Fitting a nanobody to the UPF0102 protein EHLA_0847

A surface that mixes positive, negative and nonpolar side chains poses an awkward problem. A binder must cover the nonpolar groups while compensating their charged neighbours for the water it displaces. The site considered here, on the UPF0102 protein EHLA_0847 from Eubacteriales, presents such a mixture across strands, loops and part of a helix.

The target sequence is: MRRNYGMAAEEAAALFLEEKGIRILERNFRSYHGEIDIIALEKETILIVEVKMRRSKECGTPAEAVNLKKQKRICYTLNYYRMKKQLMDTTAVRFDVIEVDKDLQCHWIKNAFEFQE

The binder is a nanobody (VHH), and its starting sequence is: QVQLQESGGGLVQAGGSLRLSCTTSGFSSNILILSWFRQAPGEEREFVGAIDIVEDSTDYADSVKGRFTISRDNAKNTFYLQMNSLKTEDTAVYYCAKPKGSGWSPKADEYEYWGQGTQVTVSS

Here is the predicted structure of the unmutated complex.
């Protein structure tokens, strides 16, 4: 049940992005230390997207923010993606969050965090 | 500021080869998708082929498949069109172009930046 709801939220986020003309490159991309929910392309910018389920009507609760430990795992996995795709260090990257409520409505938070070493 | 510039055009005999370059400059990030078009006198711009760096793929119009190859210099923002087994009907002005969106299209109106073009003339 929880896995199925998480899959529906991620599918809603992917469709939301595609509706806006954004190309999905990867879903559930994994490295040894982490996972990225969605990797997408908006023009020249690689979007690293974390999908979060919203538990209340209040948007952006601190408890549902991407904590620093998760940010570091995402950034590790991004570096693995860069190496695998042979992307240049100058390729633009942005870290976004899509919050999905219980009705599968998406709220897109652009530039939600910065690269963590 | 933002610029695409083609070079390497010229006169070549049928059956010969020519390599065009497309140098990119002024962009805030690396170009990841680039297409080549050509335009013969009195005709509309015709899709020749495209390269998608993220998918590591190339695609070509049927009229040039097997004869033309698109590549990129990883050390520079330069793209190439290698043209082999040239025919007189390949005579045209060749353009490189960057799409508006995140993928290539065979439709010229889906492109936002264009080079000035380089003339290729294939004599019999």
């Amino acid at each position: 049940m929880r896995r199925n709801y998480g899959m529906a939220a991620e599918e809603a986020a992917a469709l939301f992005l595609e509706e806006k003309g954004i190309r999905i490159l990867e879903r559930n991309f994994r490295s040894y230390h982490g996972e990225i929910d969605i990797i997408a392309l908006e023009k020249e910018t690689i979007l690293i997207v974390e999908v979060k389920m919203r538990r209340s009507k209040e948007c952006g609760t601190p408890a549902e923010a991407v904590n620093l430990k998760k940010q570091k795992r995402i950034c590790y996995t991004l570096n693995y993606y860069r190496m695998k795709k042979q992307l240049m260090d100058t390729t633009a990257v942005r870290f976004d969050v899509i919050e999905v409520d219980k009705d599968l409505q998406c709220h897109w938070i652009k530039n939600a965090f910065e690269f963590q070493e | 500021q933002v610029q695409l510039q083609e070079s390497g055009g010229g006169l070549v005999q049928a059956g010969g080869s020519l390599r065009l370059s497309c140098t990119t400059s002024g962009f805030s990030s690396n170009i990841l998708i680039l297409s080549w078009f050509r335009q013969a006198p009195g005709e509309e711009r015709e899709f020749v082929g495209a390269i998608d760096i993220v998918e590591d793929s190339t695609d070509y119009a049927d009229s040039v498949k097997g004869r033309f190859t698109i590549s990129r210099d990883n050390a520079k923002n330069t793209f190439y069109l290698q043209m082999n087994s040239l025919k007189t009907e390949d005579t045209a002005v060749y353009y490189c172009a960057k799409p508006k969106g995140s993928g290539w299209s065979p439709k010229a109106d889906e492109y936002e930046y264009w080079g000035q073009g380089t003339q290729v003339t294939v004599s019999s």

All structures and outcomes are computed rather than measured, with each change in binding read from how a structure prediction model scores the variant's interface. Residues are numbered sequentially along each chain, without an antibody numbering scheme. Every mutation is made in the binder, on the running best, which at first is the starting design.

The first variant is S102->E, in CDR3, the third of the nanobody's binding loops. The serine rests against target R23 and L41, hydrogen bonds to the backbone of target L41 and K43, and uses its own backbone to bond with R23. The predicted effect is negative. The model cannot place this binder reliably, so there are no new contacts to read. A longer, charged side chain probably fits poorly so close to the target backbone.

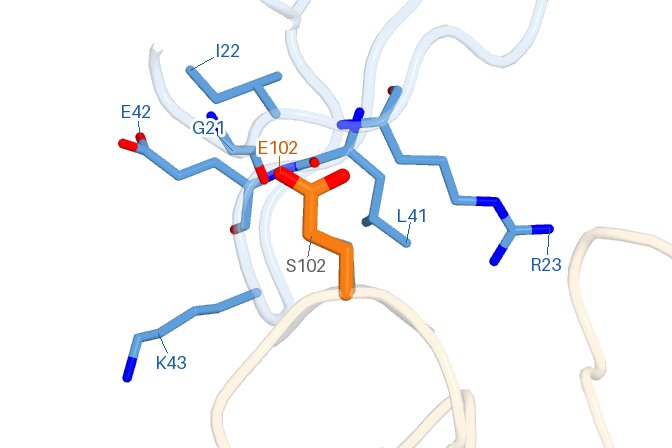
S102->E is laid onto the earlier design's pose, with the old side chain gray, the new one orange, and target residues including R23, L41 and K43 blue. Only one of the repeated predictions is pictured each time, with dashes for its possible hydrogen bonds; a bond that most other predictions lack is treated as absent in the text.

In CDR2, D52->K reverses the charge of an aspartate that forms a salt bridge with target R23. The variant is inferior by the score, and its position on the target is uncertain. The likely reason is that an attraction to the arginine becomes a repulsion.

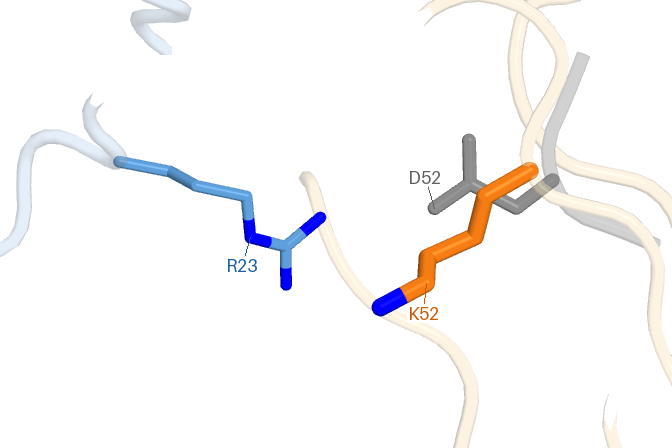
D52->K is shown beside target R23.

S102->W puts a bulky aromatic ring in place of the serine lying against target R23 and L41. By the model, this variant is less likely to bind. No dependable pose emerges, which suggests that the space occupied by serine cannot readily take an indole.

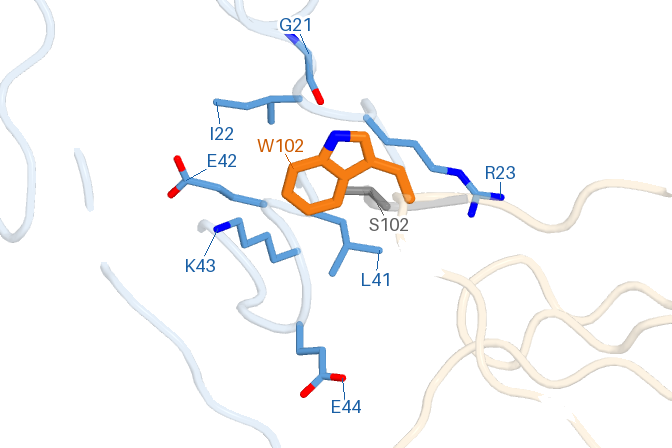
S102->W is shown with target residues including R23, L41, K43 and E44.

E112->K changes a CDR3 glutamate with mixed surroundings: it forms a salt bridge with target K43 but also lies near the negative target E44. The result is a predicted loss, and the starting design remains the running best. The modelled complex is too uncertain to interpret, though repulsion from K43 may outweigh any attraction to E44.

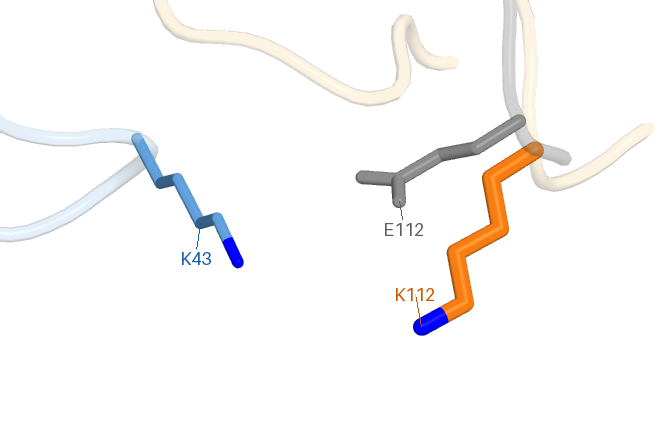
E112->K is shown beside target K43.

G103->R adds a long, positive side chain to CDR3, where the glycine only grazes target R23. This brings a large predicted gain, and the variant becomes the running best. The new arginine lies against R23 despite their shared charge. Elsewhere, binder S29 and N30 gain packing on target A92 and T90 respectively, while binder S102 loses its hydrogen bonds to the backbone of target L41 and K43. Arginines can stack through their flat guanidinium groups, so packing may outweigh repulsion here. Replacing a flexible glycine could also steady the loop.

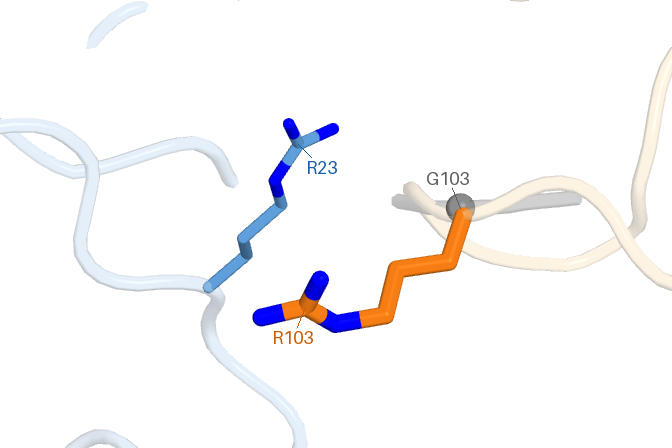
G103->R is shown with target R23.

In CDR1, S29->Q lengthens a serine that sits against target E44 and A92 and hydrogen bonds to the backbone of both. The score rates this variant inferior. Glutamine keeps the packing but trades those bonds for one to target T45. Binder L32 gains contact with target E44, while binder N30 loses its packing on target T90 and its bonds to T91. The longer side chain seems to disturb a close fit between CDR1 and the target loops.

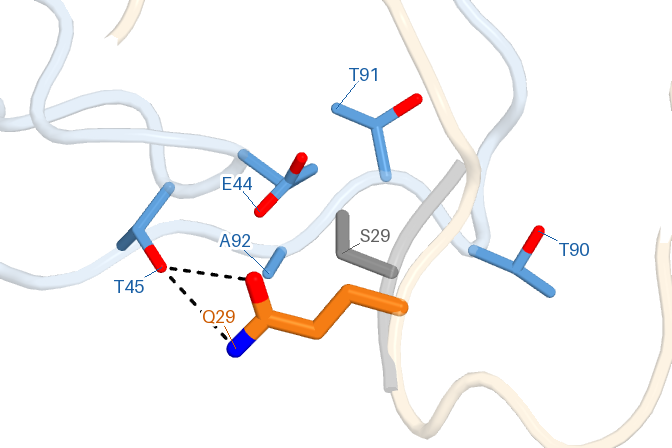
S29->Q is shown among target E44, T45, T90, T91 and A92.

I33->W enlarges a CDR1 isoleucine that makes only glancing contact with target R23. The predicted effect is strongly negative. The model settles on no reliable arrangement, so contacts do not explain the result. Tryptophan may crowd the neighbouring binder loops, since a residue that hardly meets the target can still have little room around it.

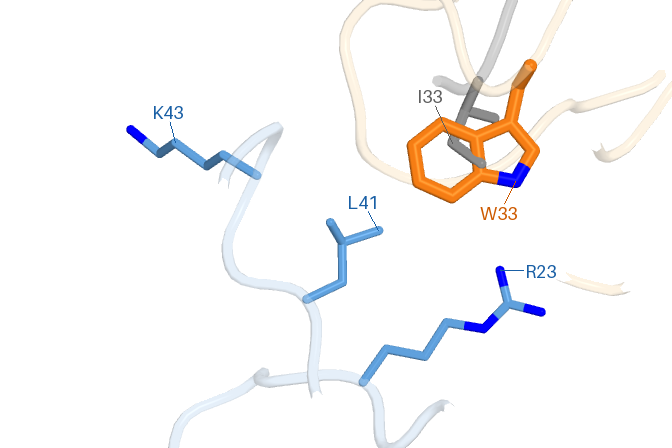
I33->W is shown with target R23, L41 and K43.

E55->A removes a CDR2 carboxylate that forms a salt bridge with target R23. The variant is more likely to bind, by the model, and A55 joins R103 in the running best. Alanine scarcely reaches R23, and no new contact accounts for the gain. Perhaps binder D52 already satisfies that arginine, so that holding a flexible glutamate there too costs more than it returns.

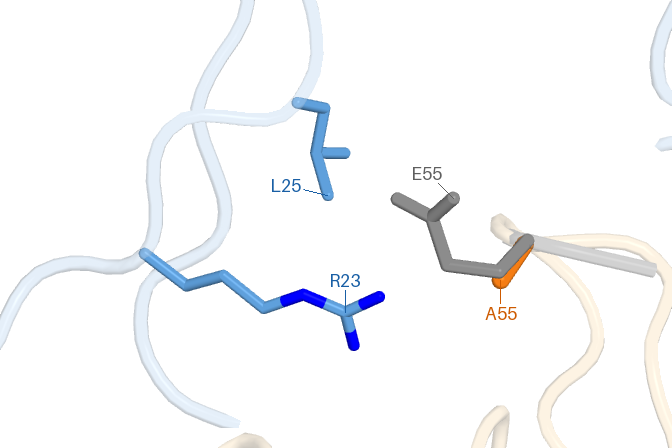
E55->A is shown near target R23 and L25.

S102->T adds a methyl group to the CDR3 serine, which now lies against target R23 and L41 and bonds to R23 through its backbone. This variant is superior by the score, so T102 is carried forward. Threonine preserves those contacts and also packs against target K43, although binder E112 loses its salt bridge to that lysine. A small branched side chain probably fills the available space more snugly.

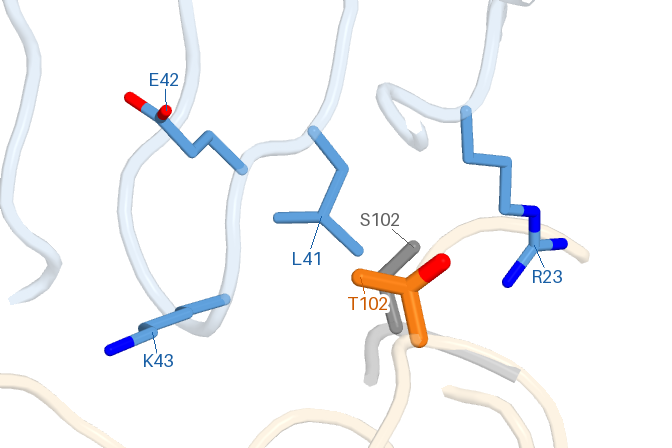
S102->T is shown with target R23, L41, E42 and K43.

T102->P replaces that threonine, nestled against target R23, L41 and K43, with a rigid ring. A predicted loss follows. Proline retains the backbone hydrogen bond and the packing on R23 and L41, but it no longer meets K43. The missing contact, or the restriction proline places on the loop, may be responsible.

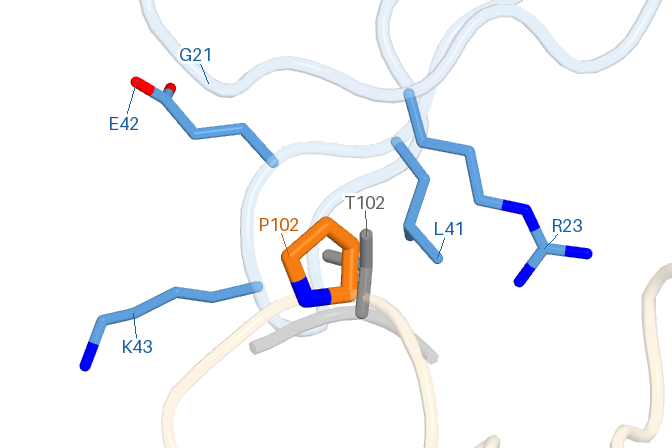
T102->P is shown with target residues including R23, L41 and K43.

In CDR2, V54->L extends a valine that touches target L25 and hydrogen bonds through its backbone to target K85. The model finds this variant less likely to bind. Leucine keeps both interactions and also reaches target L41 and L87. Binder K76 now meets target M88, while binder L32 leaves target T91. The added bulk may shift the nanobody enough to compromise the fit of CDR1.

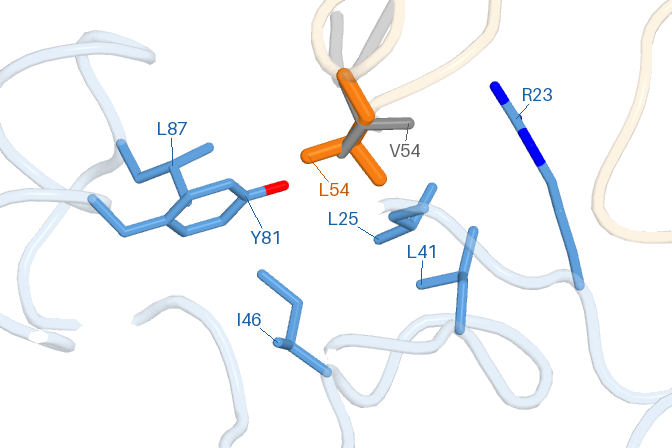
V54->L is shown among target R23, L25, L41, I46, Y81 and L87.

N30->L swaps a CDR1 amide for a nonpolar group of similar size. The asparagine leans on target M88 and hydrogen bonds to target T90 and T91, including the backbone of T91. The predicted loss is large. Leucine merely brushes target E44 and T90. Binder S29 also loses its bonds to the backbone of target E44 and A92, and binder L32 comes away from T91. The asparagine's hydrogen bonds appear to anchor this whole stretch of CDR1.

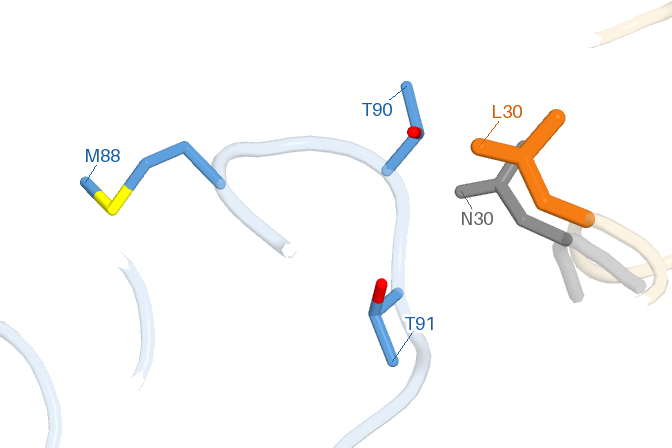
N30->L is shown beside target M88, T90 and T91.

T102->V exchanges hydroxyl for methyl in the threonine that contacts target R23, L41 and K43. The score is essentially unchanged, and the running best keeps threonine. Valine holds the backbone bond to R23 and packs against target R23, L41 and E42. Because the two side chains are nearly the same shape, the tie suggests that compact branching matters more here than the hydroxyl.

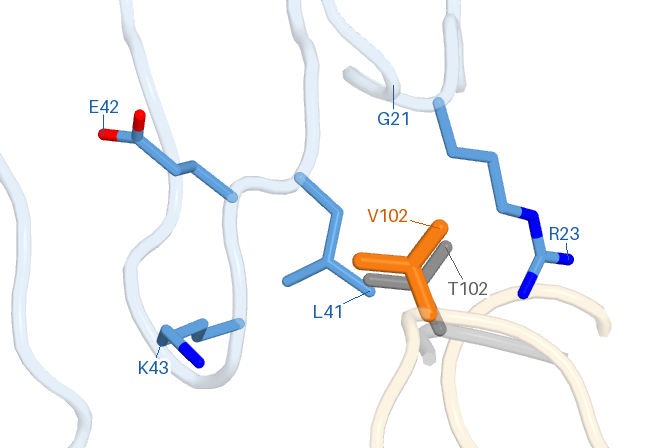
T102->V is shown with target G21, R23, L41, E42 and K43.

T102->Q offers a longer polar side chain where threonine meets target R23, L41 and K43. Its predicted effect is negative. Glutamine keeps the existing contacts, adds packing on target E42, and hydrogen bonds to the backbone of target G21 and K43, so the contacts alone do not explain the loss. Ordering a flexible chain and stripping water from its amide may cost more than those bonds repay.

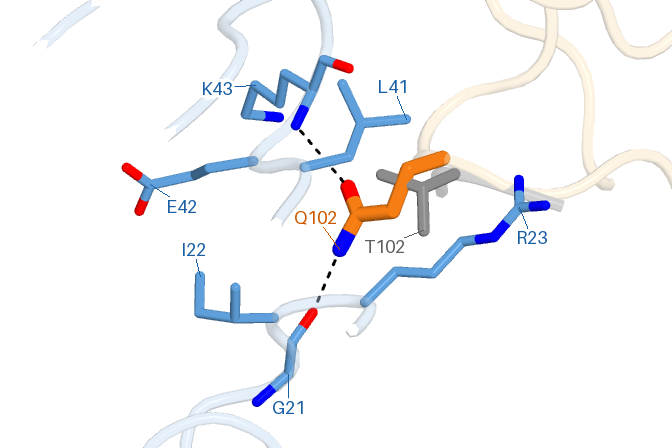
T102->Q is shown with target residues including G21, R23, E42 and K43.

D52->W substitutes a large neutral ring for the CDR2 aspartate paired with target R23. By the model, the variant is much less likely to bind. It has no trustworthy pose, and the lost salt bridge and the added bulk could both contribute.

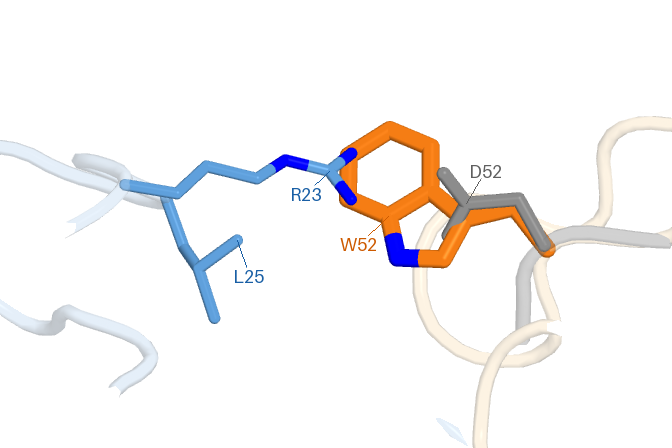
D52->W is laid onto the earlier design's pose, beside target R23 and L25.

R103->D puts a negative charge in CDR3 where the binder's arginine lies against the positive target R23. The variant is far inferior by the score. Aspartate makes little contact with R23 and forms no salt bridge. As with the original glycine, it probably lacks the reach and surface to pack there, and an opposite charge does not make up for that.

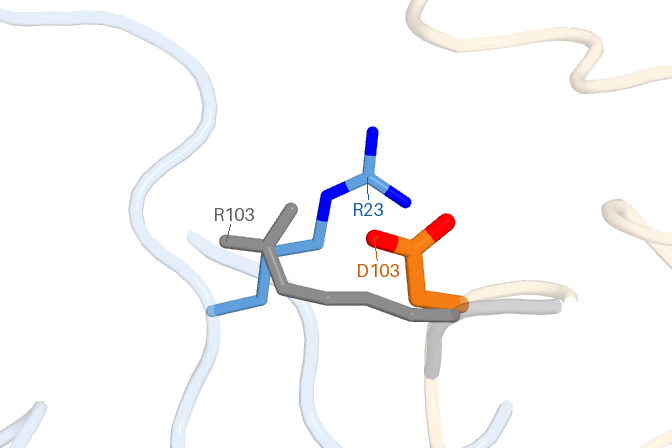
R103->D is shown with target R23.

V54->W introduces an indole in place of the CDR2 valine that contacts target L25 and bonds through its backbone to target K85. The outcome is a large predicted loss. Tryptophan keeps that bond and spreads across target R23, L25, L41, I46, Y81 and L87. Binder S28 gains a backbone bond to target T90, but binder N30 loses its bond to T90, and binder S29 loses its bonds to the backbone of target E44 and A92. As with leucine, extra packing here seems to come at the expense of CDR1.

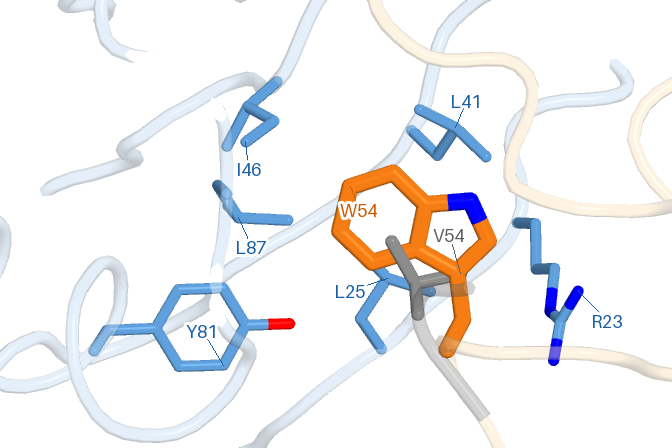
V54->W is shown among target R23, L25, L41, I46, Y81 and L87.

D52->Q replaces the aspartate of the salt bridge to target R23 with a somewhat longer, neutral amide. The predicted effect is strongly negative, and the model cannot position the binder with confidence. Since lysine, tryptophan and glutamine all fall short here, the likeliest reading is that the position needs a short, negative side chain.

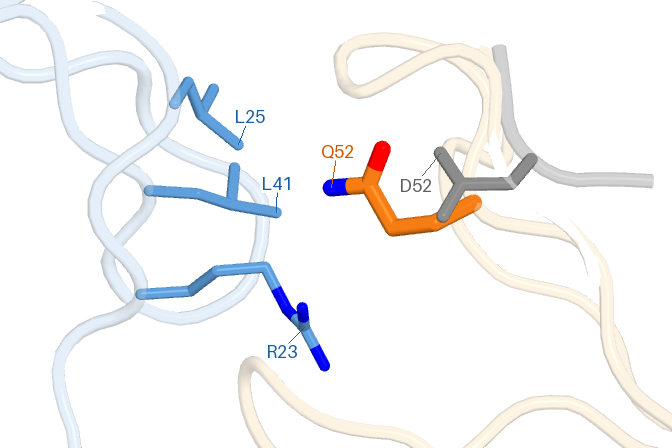
D52->Q is shown near target R23, L25 and L41.

The best design overall carries G103->R, E55->A and S102->T. It is far superior to the start by the score, and its interface is predicted with confidence.

Its sequence is: QVQLQESGGGLVQAGGSLRLSCTTSGFSSNILILSWFRQAPGEEREFVGAIDIVADSTDYADSVKGRFTISRDNAKNTFYLQMNSLKTEDTAVYYCAKPKGTRWSPKADEYEYWGQGTQVTVSS

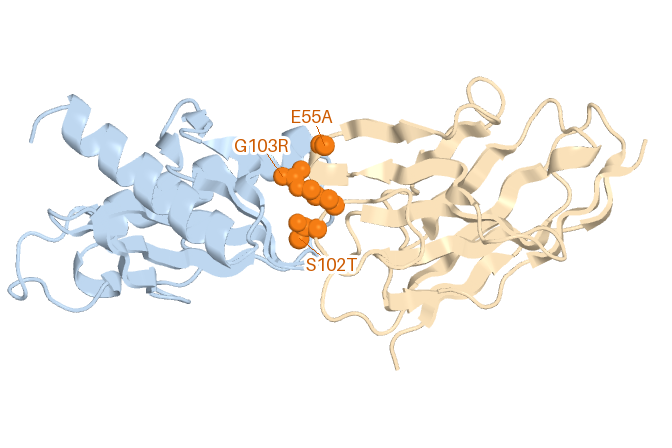
The whole final complex is shown with the target pale blue, the binder pale orange, and the side chains that differ from the start as orange spheres.

The predictions favor a binder that surrounds target R23 with complementary partners: a salt bridge from D52, packing from the long side chain of R103, and a backbone hydrogen bond from position 102. That position does best with a small branched residue, threonine or valine, against target R23 and L41, and does less well with long side chains or proline. More negative charge near R23 is not automatically helpful, since the model prefers alanine to glutamate at binder position 55 and arginine to aspartate at 103.

In CDR1, the predictions favor short polar residues, S29 and N30, that hydrogen bond to the target loops at E44 and from T90 to A92. They also favor a modest nonpolar residue, binder V54, on target L25. Binder K98 forms a salt bridge with target E44, and framework R72 bonds to the backbone of target Q86, though no variant tests either. By the model, the changes to avoid in the binder are removing the carboxylate at 52, making 30 nonpolar, placing lysine at 112, and adding bulk at 29, 33 or 54, even where a larger side chain touches more of the target.